# Side-chain choices for a minibinder against a bacterial polyketide cyclase

The binder covered a patch of a bacterial polyketide cyclase made up of a helical stretch, several strand residues and nearby loops carrying proline and glycine. The surface mixed nonpolar spots with acidic side chains.

Target sequence: MAAETPRIPIVRVFDAPRDLVFRTWTRPEEVGTWFAPPGFQVTRCELDARPGGRWQVEFRSPEGATHREYGEFREVVPPERLVFTLIQSDDAGNTGAETVVTVLLADHDGKTEMTFEQTGFESVAVRDGNAEGWRGCFDKLDAHLVDVSTGRTS

Starting binder, 89 residues: SELSAEEAVARILKYAEDIGSEEMKEDIKKVARENLGFSEEEVERAEEIKDNEEIADKEFRKAIRELLKNIPLPWSIKAFLELIFAKLQ

Computed backbone of the complex, before any changes:
């Protein structure tokens, strides 16, 4: 079997309609609430969610180290599909490989089934650390969506 | 009481095992040998004791902070340690 670059696949069901989940990926004020692992603080969040638009998120670890993720949107198809590039860098000048994230949102009996994929990692270790980070982010997103659905009706 | 370097590495290895990452485990062992001066026997011992649940989170946070501050680390390991640090109390 030929070796391929490591990739992340995650399938997750959120208890919210696709329009709301899509909003949490495409508005800076929404992205800024969940787009860092638990315990990290988002310190900058800018995105232009359209094909060719750029985005970046900076977040600080509890120890004060700065991490930056940034890239460019390739596809933005509300409410069901996002494709964007993602590069990681740190405050010591290290830069990771350019990866590609694909987010697909499907209606699932009034909920949303998200199929998340990220491809292009330079190593299995980098992929595995990133997958753990994403799972933590998605737990934060899930908690946010549950709170909106149960405690803060419009 | 004081957390030994062996115990700190053991617990970091446990986190890598829990996420199912053999490559992260191997990278952590390489850092232990190359950046922390561990012998092969010390690396093997760290892996053997990695399930020691008596290590206090407070002492482990302190050990990670010292590693992040004082040891030049590959960025993937640095990021992983920061993720672990953020999960501790």
């Amino acid at each position: 079997m030929a070796a391929e670059t490591p990739r992340i696949p995650i399938v997750r069901v959120f208890d919210a309609p696709r329009d709301l989940v899509f909003r949490t990926w495409t508005r800076p004020e929404e992205v800024g609430t969940w787009f860092a692992p638990p315990g990290f603080q988002v310190t900058r969040c800018e995105l232009d969610a359209r094909p060719g638009g750029r985005w970046q998120v900076e977040f600080r670890s509890p120890e004060g180290a700065t991490h930056r993720e940034y890239g460019e949107f390739r596809e933005v198809v509300p409410p069901e599909r996002l494709v964007f590039t993602l590069i990681q860098s740190d405050d010591a000048g290290n830069t990771g490989a350019e990866t590609v994230v694909t987010v697909l949102l499907a209606d699932h009996d009034g909920k949303t089934e998200m199929t998340f994929e990220q491809t292009g990692f330079e190593s299995v270790a980098v992929r595995d650390g990133n997958a753990e980070g994403w799972r933590g982010c998605f737990d934060k997103l899930d908690a946010h969506l549950v709170d909106v659905s149960t405690g803060r009706t419009s | 009481s004081e957390l030994s370097a062996e115990e700190a590495v053991a617990r970091i290895l446990k986190y890598a095992e829990d996420i199912g990452s053999e490559e992260m485990k191997e990278d952590i062992k390489k850092v232990a040998r190359e950046n922390l001066g561990f012998s092969e026997e010390e690396v093997e011992r760290a892996e053997e004791i990695k399930d020691n649940e008596e290590i206090a989170d407070k002492e482990f946070r302190k050990a990670i902070r010292e590693l992040l501050k004082n040891i030049p680390l590959p960025w993937s390991i640095k990021a992983f340690l920061e993720l672990i640090f953020a999960k501790l109390q």

All structures and binding outcomes here were computed, not measured in the lab. At the start, binder helix 5 supplied most of the contacts, while helices 1 and 2 and their connecting loop met the target's helical stretch. Each round was built on the current lead, meaning the best design so far, and compared with it.

## The end of helix 5 and the start of helix 2

In round 1, L83F with K87R was predicted to weaken binding sharply. Binder L83 had rested against target P37 and G133, and K87 had formed a salt bridge with target E132. The variant could not be placed reliably on the target. Arginine keeps the positive charge, which made the bulky ring the likelier culprit, though the pair could not establish that.

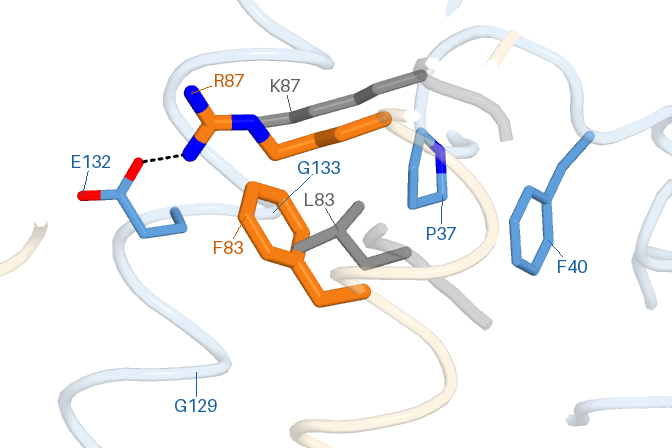
L83F and K87R near target P37, F40, E132 and G133, with old side chains in gray, new ones in orange and target residues in blue. Here and below, any dashes link polar atoms that lie close in one sampled model; some don't hold up in repeat predictions, and the text doesn't count them.

With A86E in place in round 2, predicted binding fell steeply. The alanine had nestled against target loop residues G39, F40 and P62, and the variant had no dependable bound arrangement. A methyl group suits such close, nonpolar surroundings, whereas glutamate probably needed more room and more water.

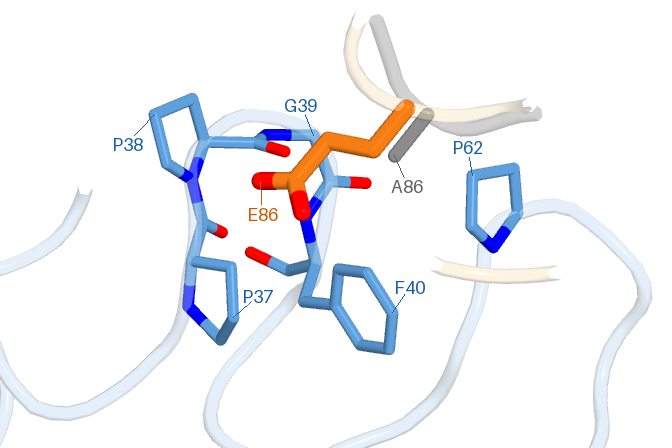
A86E, overlaid on the earlier design's pose, beside target G39, F40 and P62.

For the E23I variant in round 3, computed affinity declined greatly. In binder helix 2, E23 had touched target V124 and A125 and hydrogen-bonded to the V124 backbone. Isoleucine's side chain cannot make that bond, and its branching may suit the start of a helix poorly, but no trustworthy complex emerged to check either idea.

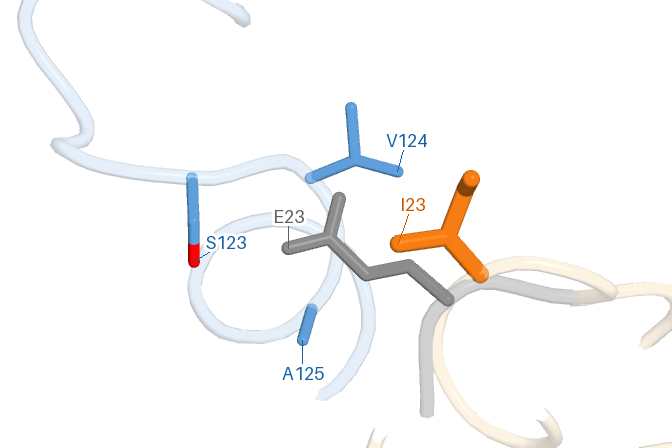
E23I next to target S123, V124 and A125.

Round 4 tried L83F alone, which greatly weakened modelled binding and left the binder's placement uncertain. The ring was therefore enough to do the damage without K87R. Leucine had lain against target G133, where the lack of a side chain lets helices approach closely, and phenylalanine plausibly did not fit.

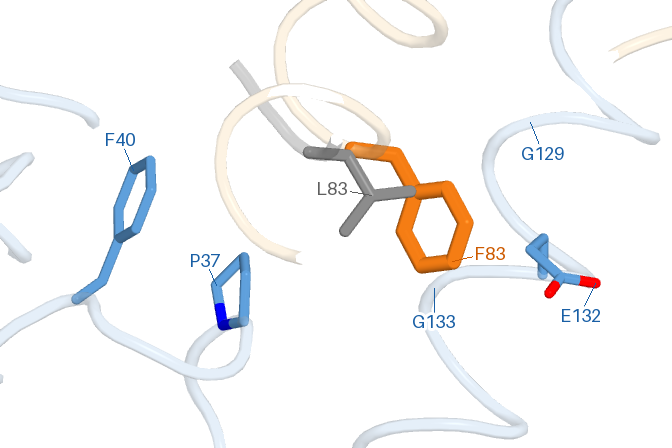
L83F among target P37, F40, G129 and G133.

With I19Y and L83N in round 5, predicted binding dropped far below the current lead's. Binder I19, in helix 1, had leaned on target D128 and E132. No new contacts could be trusted. Asparagine put a polar amide where leucine had met target P37, a likely cost, although the larger tyrosine may also have contributed.

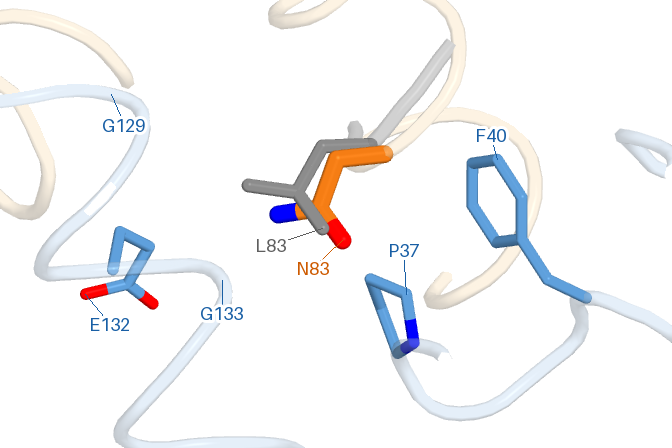
L83N, superimposed on the earlier design's pose, near target P37, F40 and G133.

For round 6's L83K and A86K variant, expected affinity declined steeply, and no convincing complex formed. Both original side chains had covered nonpolar parts of the target, including P37 and F40. Burying lysines there without acidic partners would probably be expensive.

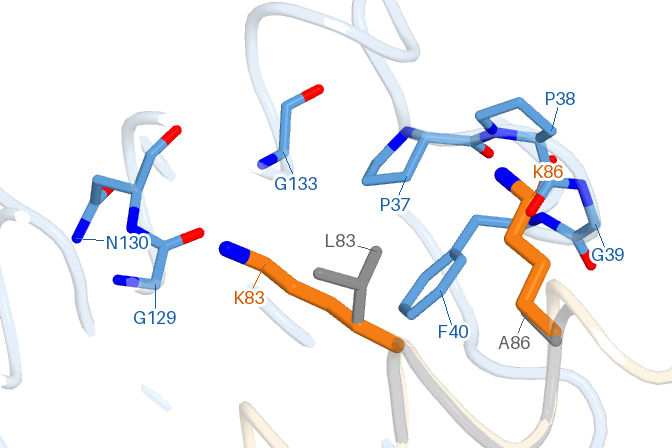
A86K and L83K on the earlier design's pose, with target P37, G39, F40 and G133.

Round 7 combined E23N with L83K and severely weakened predicted binding. Asparagine shortened the side chain that had reached target V124, while lysine again brought charge to the spot by target P37. The binder's position was unresolved, and either substitution could have been responsible.

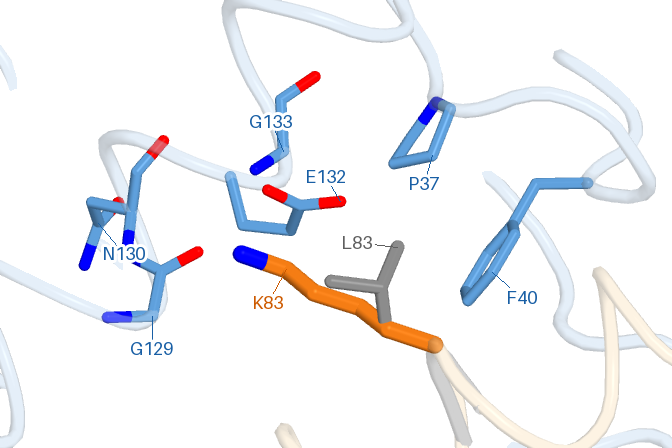
L83K, laid onto the earlier design's pose, facing target P37, F40, E132 and G133.

With F85L and A86K in place in round 8, computed binding fell heavily, again without a reliable placement. Binder F85 had lain against target P62 and E63. As with A86E, a long, charged side chain may have crowded the target loops, but its effect was not separated from that of F85L.

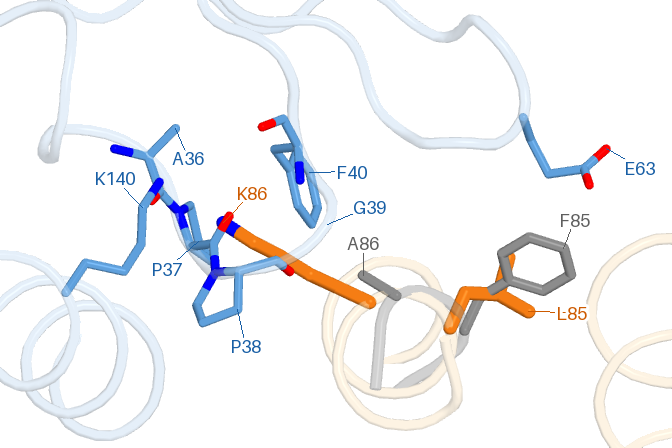
A86K and F85L, overlaid on the earlier design's pose, near target P38, G39, F40 and E63.

## Along the face of helix 5

For the A79F and F85A variant in round 9, predicted affinity improved. Binder A79 had made no consistent contact, whereas F79 reached target F40 and G129. Trimming F85 gave up target P62 but kept E63. Elsewhere, binder R61 gained a salt bridge to target E63, binder S76 met target A125 and V126, and binder E23 lost its hydrogen bond to target V124, so that bond was evidently dispensable here.

The new ring probably filled unused nonpolar space, though neither substitution was tested alone. Both were carried forward in the current lead.

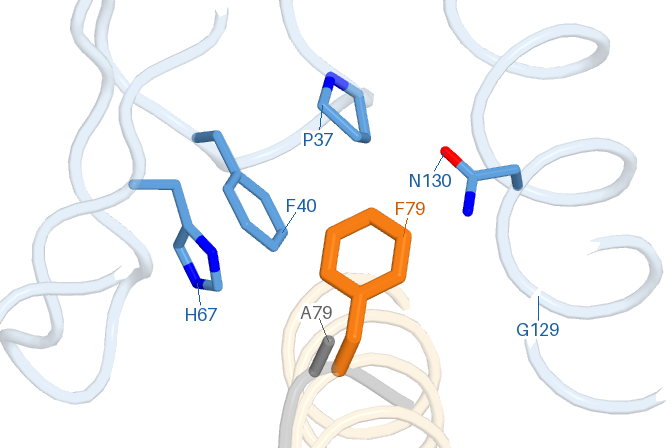
A79F amid target P37, F40, H67 and G129.

In round 10, F79Y left modelled binding about unchanged. Tyrosine kept the contact with target G129 but not the one with F40. The site seemed to accept either ring, with no evident benefit from the hydroxyl, and the current lead kept F79.

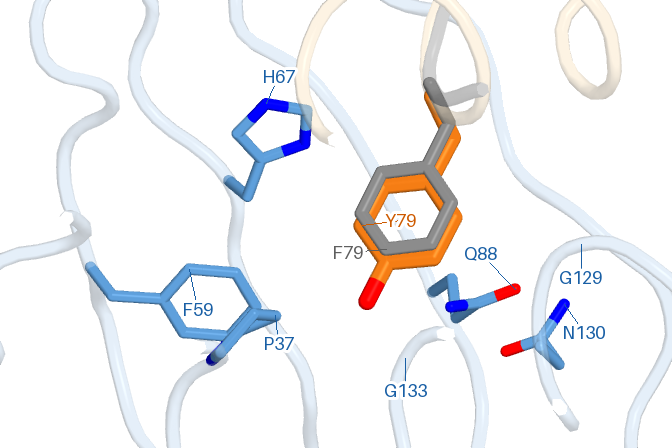
F79Y surrounded by target P37, F59, H67 and G129.

## Around the target's helical stretch

With S21N and E23I in round 11, predicted binding fell drastically, and the complex was too uncertain to read. Binder loop residue S21 had hydrogen-bonded to target D128, and E23 had still touched target V124 and A125. Because E23's hydrogen bond was already gone, its loss could not explain this result. Isoleucine itself may have been unsuitable, or asparagine may have disturbed the loop.

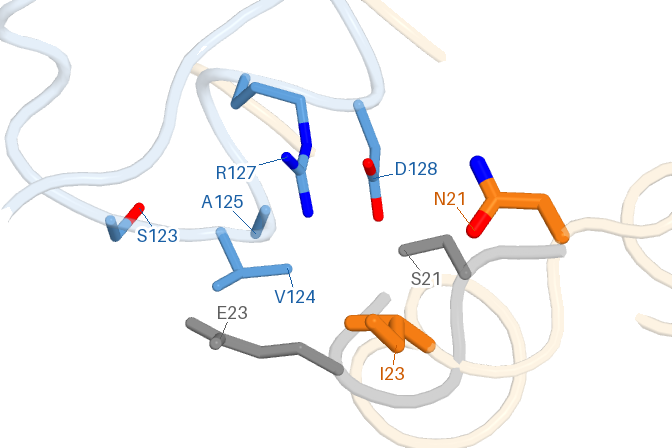
E23I and S21N alongside target V124, A125 and D128.

For round 12's D27E and K78R variant, computed affinity improved, and both substitutions joined the current lead. Binder position 27 only grazed target A125 before and after, and position 78 had no lasting contact in either form. The contacts did not explain the gain, particularly as binder E23 now sat near the like charge of target D128.

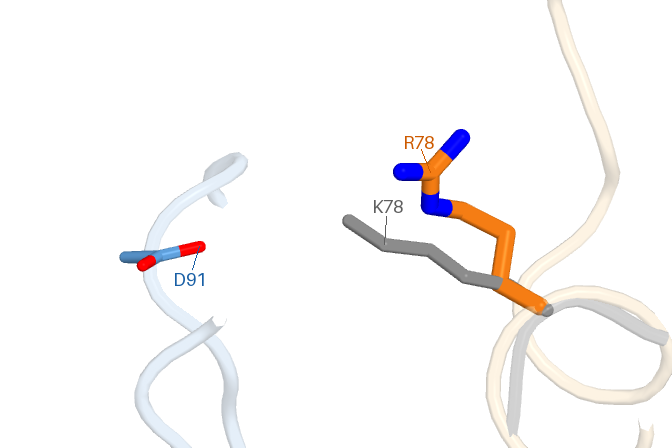
K78R shown with target D91.

S76Y, in round 13, strengthened predicted binding and was carried forward. Like serine, tyrosine lay against target A125 and V126, but its ring could presumably cover more of those nonpolar side chains. Its neighbours adjusted too: binder F79 traded target G129 for P37 and H67, while binder W75 lost contact with target H67 and D90. Some of the benefit may have come from that reseating.

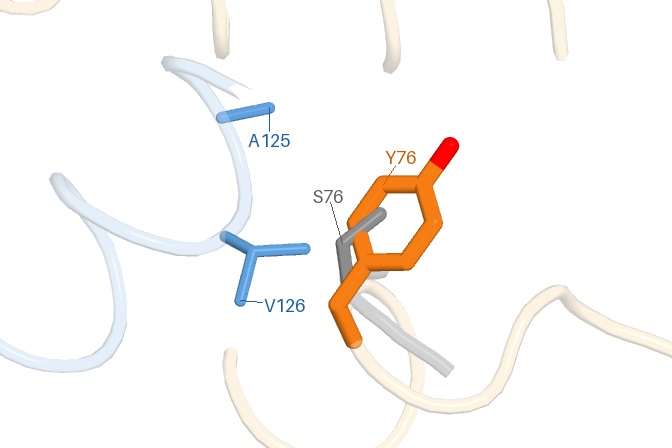
S76Y against target A125 and V126.

## The helix 1–2 junction and the end of helix 5

With I19M and A86E in place in round 14, modelled binding fell. Binder position 19 switched from target E132 to D128. E86 kept the alanine's contacts with target F40 and P62 and added G39, but its carboxylate sat near target E63. Binder F79 gained target F59, and binder Q89 lost target P62. Charge repulsion was a plausible cost, consistent with round 2, although methionine's share was unknown.

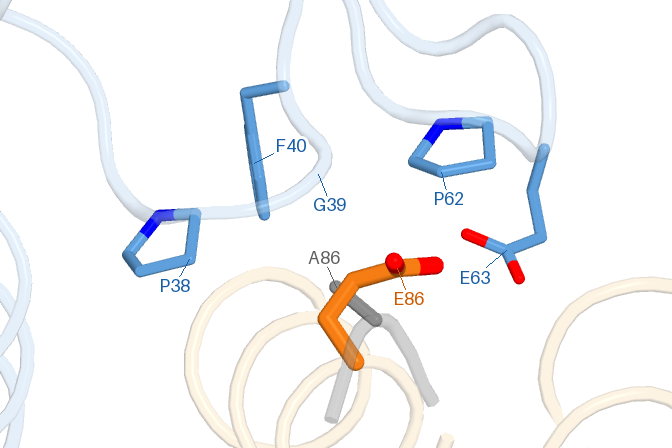
A86E beside target G39, F40, P62 and E63.

For the M24S and L83I variant in round 15, predicted affinity declined. Binder position 24 exchanged packing against target A125 for a hydrogen bond to D128. I83 retained leucine's contacts with target P37, F40 and E132 but lost G133.

Binder Y15, F79 and F80 picked up contacts, while binder S21 and Q89 stopped nestling against target D128 and P62, respectively. The new interactions apparently did not make up for the original fit of methionine, leucine or both.

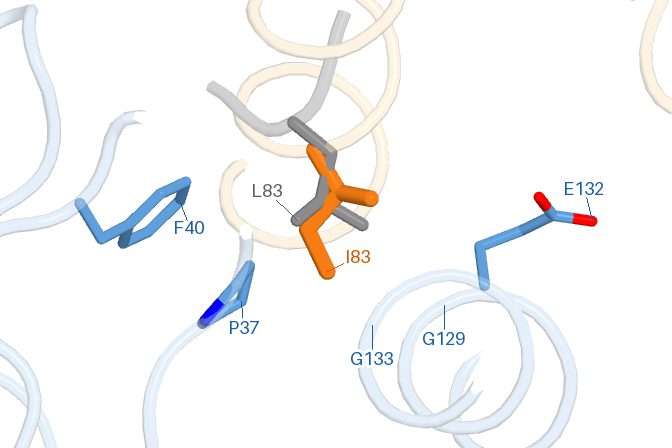
L83I near target P37, F40, E132 and G133.

In round 16, S21M with K87D weakened computed binding. Methionine spread over target D128 and E132 but gave up serine's hydrogen bond. D87 lost the salt bridge to target E132 and found no steady partner. Binder M24 gained packing and a backbone hydrogen bond with target D128, while binder F79 lost target P37 and binder E82 lost target F40. Removing polar partners from the target's acids probably mattered, though the effects were not separated.

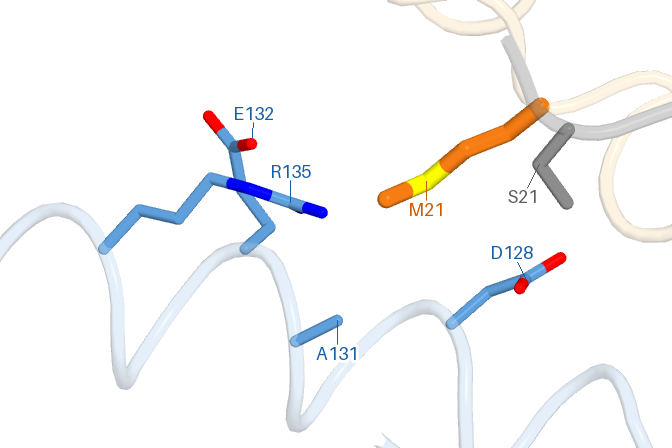
S21M next to target D128, A131, E132 and R135.

With I19S alone in round 17, predicted binding fell. Isoleucine had rested on target E132, whereas serine only brushed target E132 and R135. Binder F79 and E82 again lost target P37 and F40, respectively, suggesting that nonpolar bulk in helix 1 also helped seat helix 5.

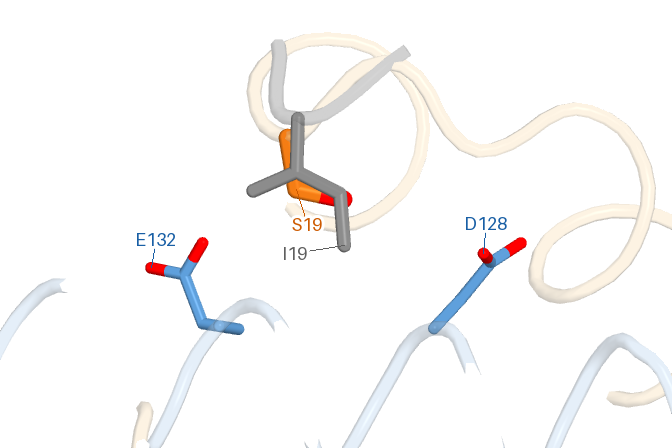
I19S opposite target D128 and E132.

For round 18's E23R and M24F variant, expected affinity declined sharply. R23 touched target V124 and A125 and removed the like-charge pairing with target D128. F24 extended beyond target A125 to D128 and G129, while binder F79 lost target P37. These mostly attractive contacts did not account for so large a loss, though the ring may have wedged against the target helix.

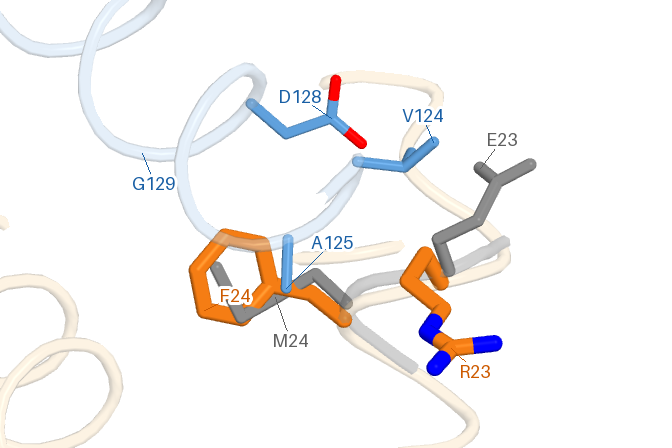
E23R and M24F along target V124, A125, D128 and G129.

## The interface as a whole

The best design was the one from round 13, carrying D27E, S76Y, K78R, A79F and F85A. Its predicted binding ranked far above the starting design's, and its interface was modelled with confidence.

Final sequence: SELSAEEAVARILKYAEDIGSEEMKEEIKKVARENLGFSEEEVERAEEIKDNEEIADKEFRKAIRELLKNIPLPWYIRFFLELIAAKLQ

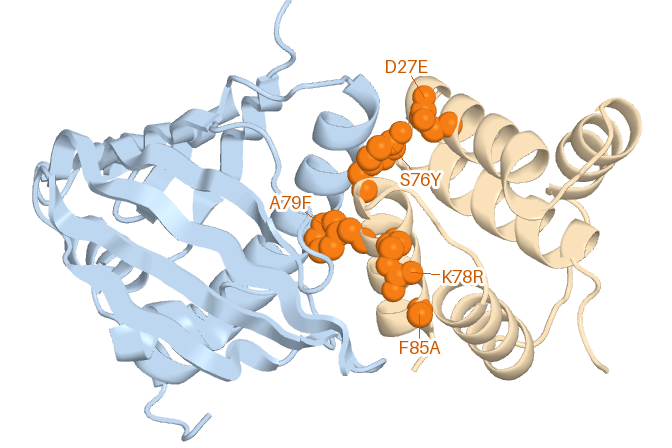
The whole final complex, with the target in pale blue, the binder in pale orange and side chains that differ from the start as orange spheres.

The predictions favored an interface carried by binder helix 5. That meant tyrosine at 76 over target A125 and V126, phenylalanine or tyrosine at 79, leucine at 83 against target P37, F40 and G133, and a small alanine at 86 by the target loops. Binder W75 lay against target Q88, N94 and V126, and binder E82 hydrogen-bonded to target S61 and H67, but neither was varied.

Around that core, the favored binder kept a bulky isoleucine at 19 and glutamate at 23. It also kept M24 against target A125, with S21 and K87 as polar partners for target D128 and E132, although those positions were only changed in pairs.

The clearest things to avoid were phenylalanine at 83, glutamate at 86, isoleucine at 23 and serine at 19, each of which lowered predicted binding on its own. Paired substitutions also argued, less directly, against polar or charged residues at 83 and lysine at 86.